# Antibody variants against parvalbumin alpha

The target is parvalbumin alpha: MSMTDLLSAEDIKKAIGAFTAADSFDHKKFFQMVGLKKKSADDVKKVFHILDKDKSGFIEEDELGSILKGFSSDARDLSAKETKTLMAAGDKDGDGKIGVEEFSTLVAES

The starting Fv, with its heavy chain (HC) and light chain (LC) each numbered sequentially, is: VH: QVQLVQSGAEVKKPGASVKVSCKAFGYKFTARWIHWVRQAPGQGLEWVGWIDPGNGETRYAQKFQGRVTMTRDTSISTAYMELSRLRSDDTAVYYCARSKGVRGVAMKSWGQGTMVTVSS VL: DIQMTQSPSSVSASVGDRVTIACQASQYVDDKLNWYQQRPGKAPQLLIYAADNLKSGVPSRFSGSGSGTDFTLTINSLQPEDFATYYCQQSYSERWTFGGGTKLEIK

Computed backbone of the complex, before any changes:
Amino acid sequence: MSMTDLLSAEDIKKAIGAFTAADSFDHKKFFQMVGLKKKSADDVKKVFHILDKDKSGFIEEDELGSILKGFSSDARDLSAKETKTLMAAGDKDGDGKIGVEEFSTLVAES
Amino acid sequence: QVQLVQSGAEVKKPGASVKVSCKAFGYKFTARWIHWVRQAPGQGLEWVGWIDPGNGETRYAQKFQGRVTMTRDTSISTAYMELSRLRSDDTAVYYCARSKGVRGVAMKSWGQGTMVTVSS
Amino acid sequence: DIQMTQSPSSVSASVGDRVTIACQASQYVDDKLNWYQQRPGKAPQLLIYAADNLKSGVPSRFSGSGSGTDFTLTINSLQPEDFATYYCQQSYSERWTFGGGTKLEIK
Repeated sequence: MSMTDLLSAEDIKKAIGAFTAADSFDHKKFFQMVGLKKKSADDVKKVFHILDKDKSGFIEEDELGSILKGFSSDARDLSAKETKTLMAAGDKDGDGKIGVEEFSTLVAES
Repeated sequence: QVQLVQSGAEVKKPGASVKVSCKAFGYKFTARWIHWVRQAPGQGLEWVGWIDPGNGETRYAQKFQGRVTMTRDTSISTAYMELSRLRSDDTAVYYCARSKGVRGVAMKSWGQGTMVTVSS
Repeated sequence: DIQMTQSPSSVSASVGDRVTIACQASQYVDDKLNWYQQRPGKAPQLLIYAADNLKSGVPSRFSGSGSGTDFTLTINSLQPEDFATYYCQQSYSERWTFGGGTKLEIK
């Protein structure tokens, strides 16, 4: 299952293009633009599993910095500042990683 | 910054024990496994085992079962590896490394290594 | 325990060459195969996890492939900093194991 089985390639391209400027990434707007906020809870979980490349059940900070590459392989990495902001928003337990339930909540609360 | 800082070099006689420490910085110590990996001079890497600092659970390579004990002190974010009944072929650099707390993943961050020399 | 066999044990190559290193597991390990680089006098560093995923910051000239028992690390257009020893490692079983290593030397 690929990301474009779940989300529009056109929406992905538009969303990635909106955040090319340094430190411009806003996860709430990004999730809206890619169409993820309109998806079922099950589809959001499928997106998480595509992003979880080592199938560990968790996304750590260094993996989170490459989140845009999970949507389009030629996208930029997030800056350290952007990555820390996103980790803080998603890591409700303070354990330095984001599980499927935390990711689902992060999308839903956006 | 994730960082693992190990204790200094040790020189031991055969039959003794050694205890190497690994202090963790920059992440929640109890949320990740610590592995120990050794490398004899001019040789390859050899996995010794892991500890889950959250609950103290361990898994050891079969070769080291009965001679290695891995422990931790969560109050100072430090893992330990103790190897007993030392032999000359235990001479190696001993590394600590951290991974996610599950099977099937990789060791992402490594300590600088601790040289342990066993000689008569 | 699952034995990991690397070949070749050493290889001499020039800057700009393409090098391929093989790793074979004695038992099925799915895609739970990692590759590490170790420069002389340094700790190992993760290059590739889950057979074919580059760790963040690793140059795209590195690639991994394979599943099950047979795995390959490929380095395209060697650079001076790539001369090091490379290890494969399985994390599939309860007890993790490394391959014997492949030393990549400048010709």

Every structure and outcome here comes from computation, and none has been measured in an assay.

1. Our model suggests that LC A50D greatly hinders recognition of the target compared with the starting design, our first template. In CDR-L2, LC Ala50 only grazes the target's Lys53 and Asp54, and the mutant cannot be placed reliably. The new carboxylate may be repelled by Asp54.

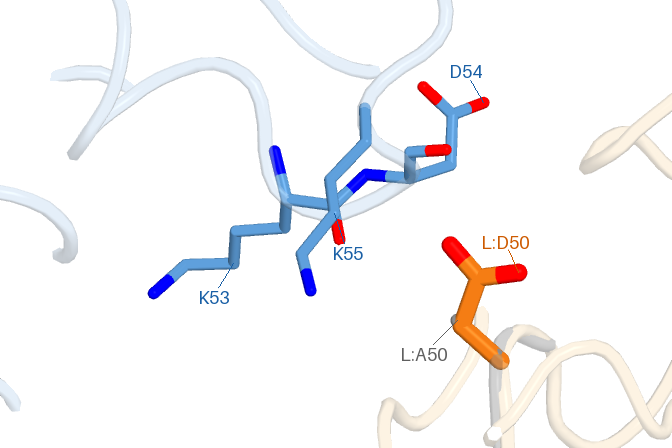
LC A50D overlaid on the template's pose, with the old side chain gray, the new one orange, and target Lys53, Asp54 and Lys55 blue. Here and below, any dashes link polar atoms that lie close in one sampled model; a bond that most other predictions lack is treated as absent in the text.

2. Following HC G104A + K108L, the antibody is predicted to bind far more weakly. In CDR-H3, HC Gly104 brushes target Asp54, while HC Lys108 forms salt bridges with target Glu60, Asp62 and Glu63. No dependable pose emerges. Leucine cannot pair with those acids, a plausible cause, though this mutant does not separate the two changes.

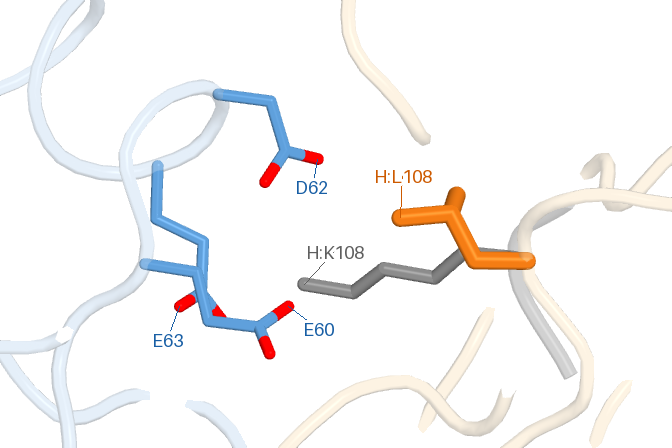
HC K108L overlaid on the template's pose, beside target Glu60, Asp62 and Glu63.

3. With HC R98S + LC A50E, the modelled complex is much less stable. HC Arg98, in CDR-H3, makes a salt bridge to target Glu60 that serine cannot supply, and LC Glu50 would put an acid near target Asp54. The mutant's placement is uncertain, and either change could be responsible.

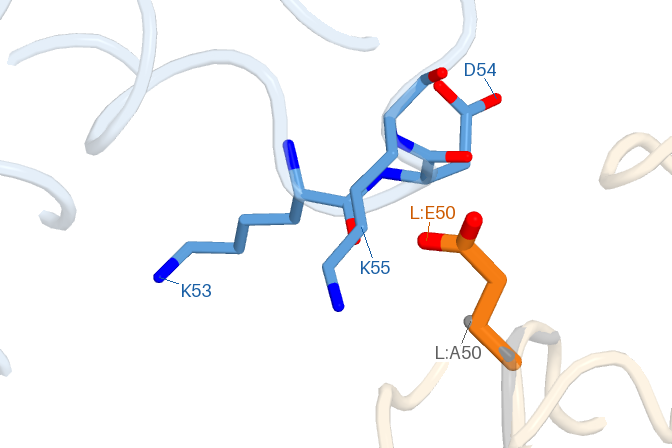
LC A50E overlaid on the template's pose, near target Lys53, Asp54 and Lys55.

4. HC K28H + R98Y, within the binding region, strongly disfavors predicted binding. In the template, HC Lys28 of CDR-H1 rests against target Asp95, and HC Arg98 pairs with target Glu60. The mutant has no convincing pose, perhaps because it gives up positive charge facing an acidic surface.

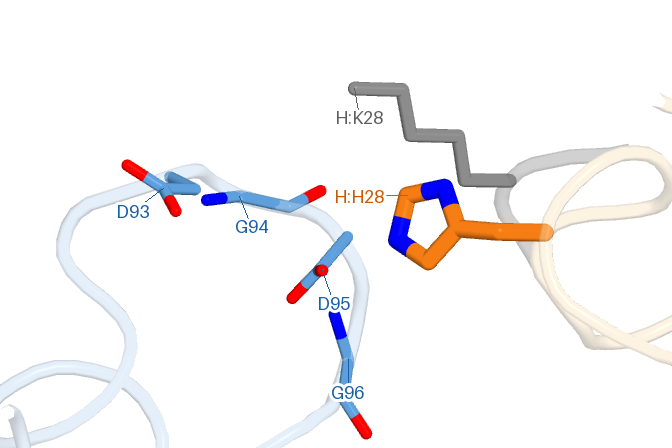
HC K28H with target Asp93, Gly94, Asp95 and Gly96.

5. HC K100N is expected to hinder recognition severely. From CDR-H3, HC Lys100 forms salt bridges with target Asp54 and Glu63, hydrogen bonds to Ser56 and the Phe58 backbone, and lies against Ser56 and Glu60. The mutant does not dock reliably. Asparagine probably lacks both the reach and the charge for this site.

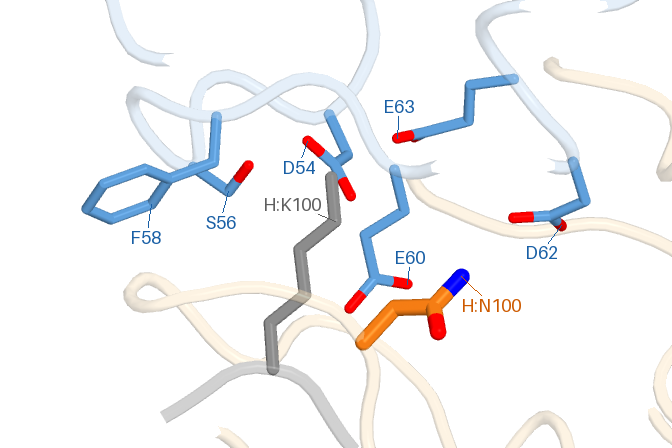
HC K100N overlaid on the template's pose, among target Asp54, Ser56, Phe58, Glu60, Asp62 and Glu63.

6. After HC V105H, computed binding is far weaker. HC Val105, also in CDR-H3, sits against target Asp54 and Ser56. The histidine's contacts cannot be trusted, but the spot may need the compact, nonpolar shape of valine.

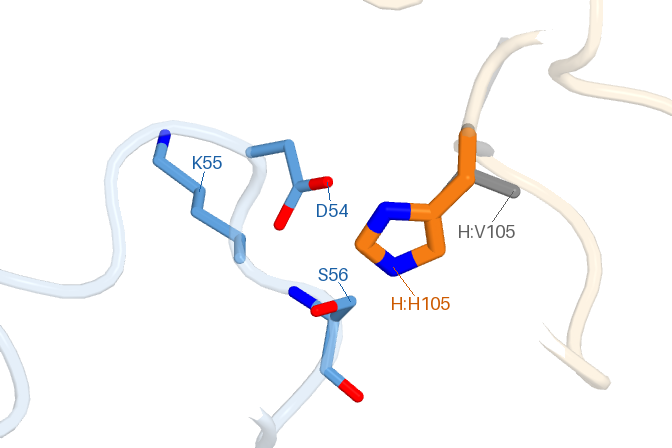
HC V105H overlaid on the template's pose, next to target Asp54, Lys55 and Ser56.

7. Following HC K108N, the predicted complex is much less stable, and its geometry is unclear. This time HC Lys108 changes alone. A short, neutral amide cannot replace its salt bridges to target Glu60, Asp62 and Glu63, which suggests that this acidic cluster needs a positive partner.

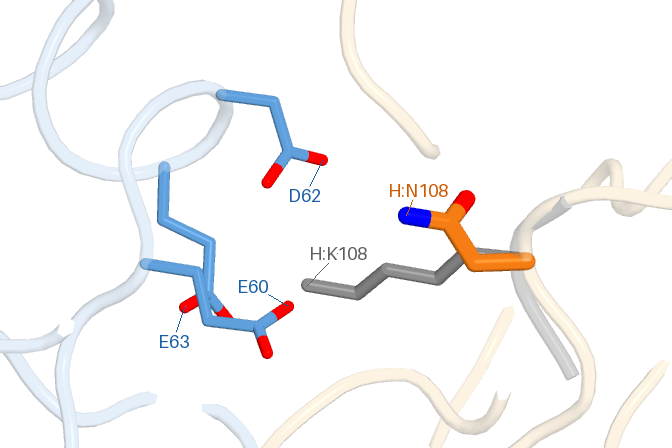
HC K108N overlaid on the template's pose, facing target Glu60, Asp62 and Glu63.

8. LC Y49S strongly disfavors binding in the model. Although it is a framework residue, LC Tyr49 leans on target Lys53 and Asp54. With serine there is no settled pose, possibly because the contact depends on the particular fit of the tyrosine ring.

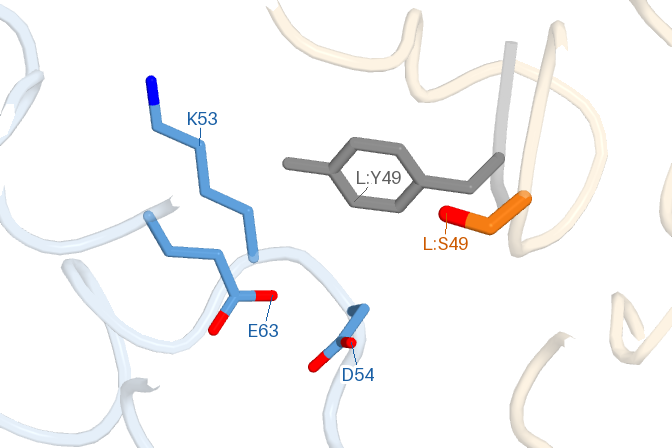
LC Y49S with target Lys53, Asp54 and Glu63.

9. Our model suggests that LC N53D sharply hinders recognition. LC Asn53, in CDR-L2, touches target Lys53, so an aspartate might seem a natural partner, yet the mutant cannot be positioned with confidence. The acidity of the wider site may outweigh one nearby lysine.

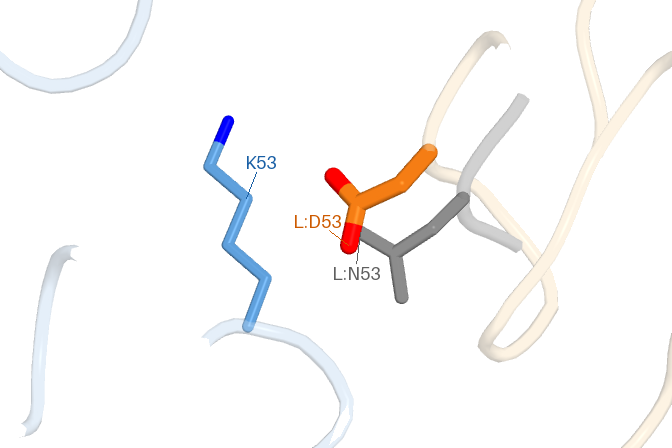
LC N53D with target Lys53.

10. Following HC R32Y + G101N, the antibody is predicted to bind more strongly. HC Arg32, in CDR-H1, forms a salt bridge with target Glu60 and hydrogen bonds to the Asp95 and Gly96 backbone, but lies near the like-charged Lys97. Tyrosine keeps the Gly96 bond and rests against Lys97. In CDR-H3, HC Asn101 hydrogen bonds to that same lysine, where glycine has no lasting contact. Better accommodation of Lys97 may explain the gain, though neither change can be credited alone. Both enter the template.

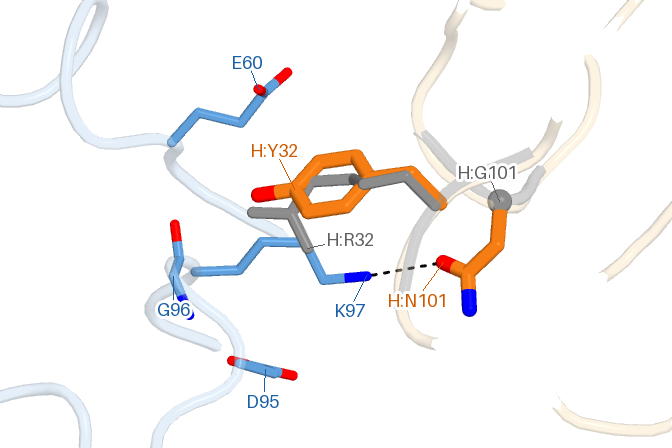
HC R32Y + G101N with target Glu60, Asp95, Gly96 and Lys97.

11. With LC Y49W, the modelled complex is far less stable than the new template's. LC Tyr49 lies against target Lys53 and Asp54, whereas tryptophan yields no reliable pose. Since a smaller and a larger residue both fare badly, tyrosine's size and shape seem to matter.

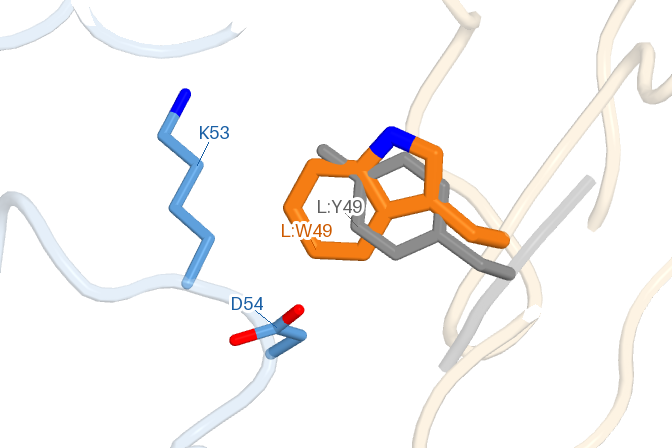
LC Y49W with target Lys53 and Asp54.

12. HC V105N, within CDR-H3, heavily disfavors predicted binding. In this template HC Val105 contacts target Ser56, and the mutant's arrangement is unresolved. Asparagine is near valine in size but polar, so together with histidine it points to a need for nonpolar packing.

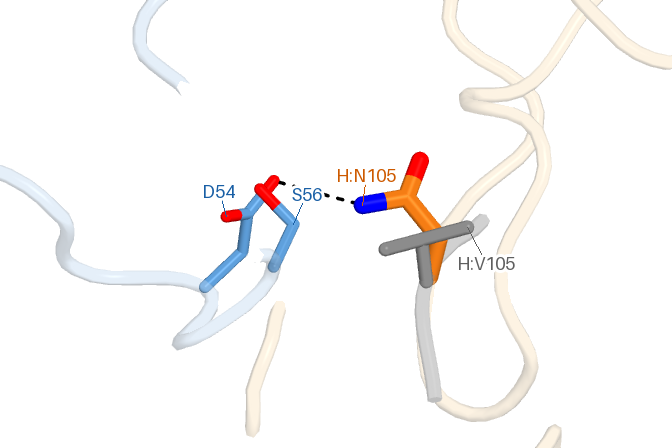
HC V105N with target Asp54 and Ser56.

13. The model indicates that LC K32R enhances recognition. LC Lys32, in CDR-L1, scarcely reaches target Asp54 and Lys55. Arginine hydrogen bonds to the Asp54 backbone and lies along Lys55. Its longer reach and guanidinium group apparently offset the closeness of like charges, and the change joins the template.

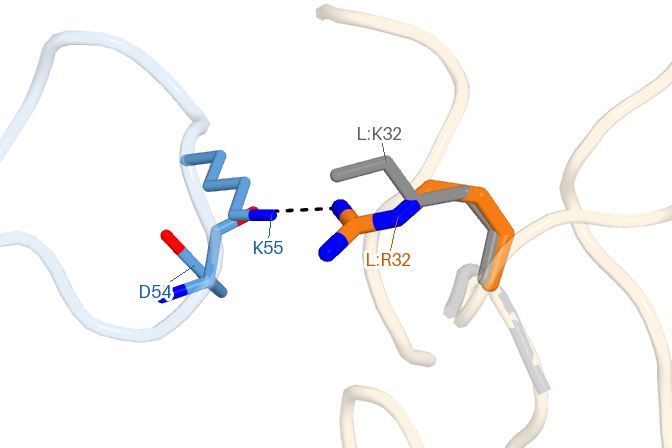
LC K32R with target Asp54 and Lys55.

14. Following HC V102N, the antibody is expected to bind more weakly. HC Val102, in CDR-H3, sits against target Ser56. Asparagine keeps that contact and adds a hydrogen bond to the Ser56 backbone, so the contacts alone do not explain the loss. Stripping water from the amide may cost more than the bond returns. Valine stays.

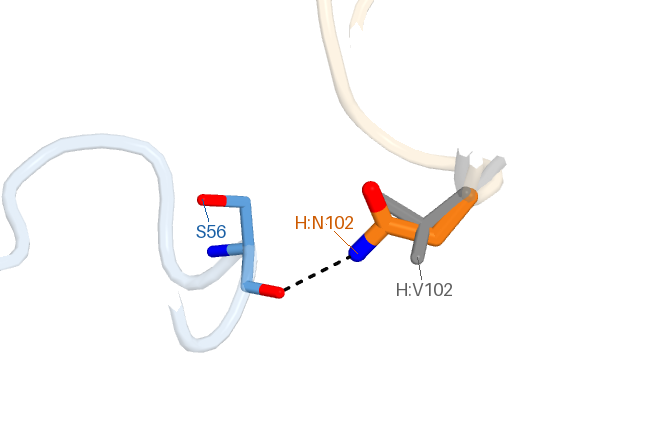
HC V102N with target Ser56.

15. After LC W96Y, the computed complex is more stable. Neither tryptophan nor tyrosine at this CDR-L3 position holds a steady contact with the target, so there is no direct explanation. Elsewhere, HC Val102 gains a contact with target Phe58, perhaps because the smaller ring lets CDR-H3 settle differently. The change is kept.

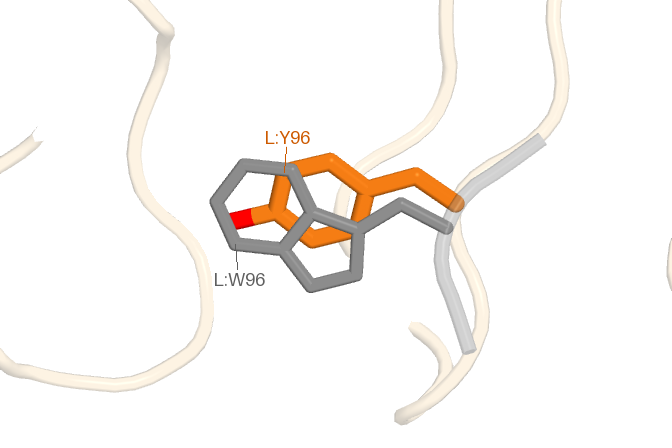
LC W96Y, with no target residue near enough to be drawn.

The best design of the series carries HC R32Y + G101N and LC K32R + W96Y. It ranks far above the start, and its interface is predicted with confidence.

Its sequence is: VH: QVQLVQSGAEVKKPGASVKVSCKAFGYKFTAYWIHWVRQAPGQGLEWVGWIDPGNGETRYAQKFQGRVTMTRDTSISTAYMELSRLRSDDTAVYYCARSKNVRGVAMKSWGQGTMVTVSS VL: DIQMTQSPSSVSASVGDRVTIACQASQYVDDRLNWYQQRPGKAPQLLIYAADNLKSGVPSRFSGSGSGTDFTLTINSLQPEDFATYYCQQSYSERYTFGGGTKLEIK

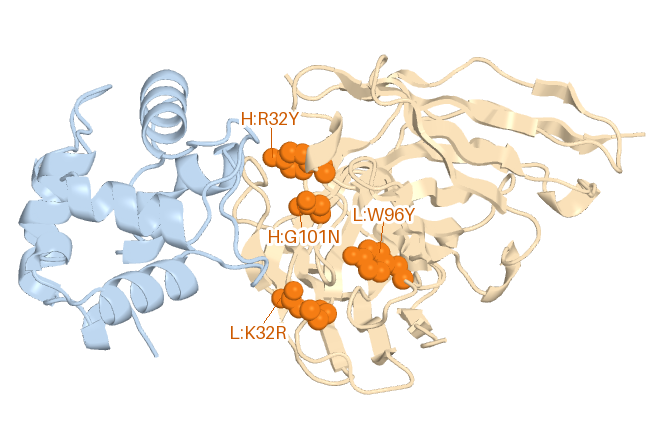
The whole final complex, with the target pale blue, the antibody pale orange, and side chains that differ from the start as orange spheres.

Against this target, the predictions favor long, positive side chains facing the acidic patch. HC Lys100 pairs with target Asp54 and Glu63, HC Lys108 with Glu60, Asp62 and Glu63, and HC Arg98 with Glu60. The case is firmest for the lysines, since each is also changed on its own.

Around that core, they favor neutral partners for target Lys97 (HC Tyr32 and Asn101, taken together) and compact nonpolar residues against target Ser56 (HC Val102 and Val105). They also prefer LC Tyr49 against target Lys53 and Asp54, LC Arg32 reaching the Asp54 backbone, and LC Tyr96, which seems to act indirectly.

The predictions argue against neutralizing the CDR-H3 charges, placing acids at LC positions 50 and 53, making either valine polar, or exchanging LC Tyr49 for a much smaller or a bulkier residue.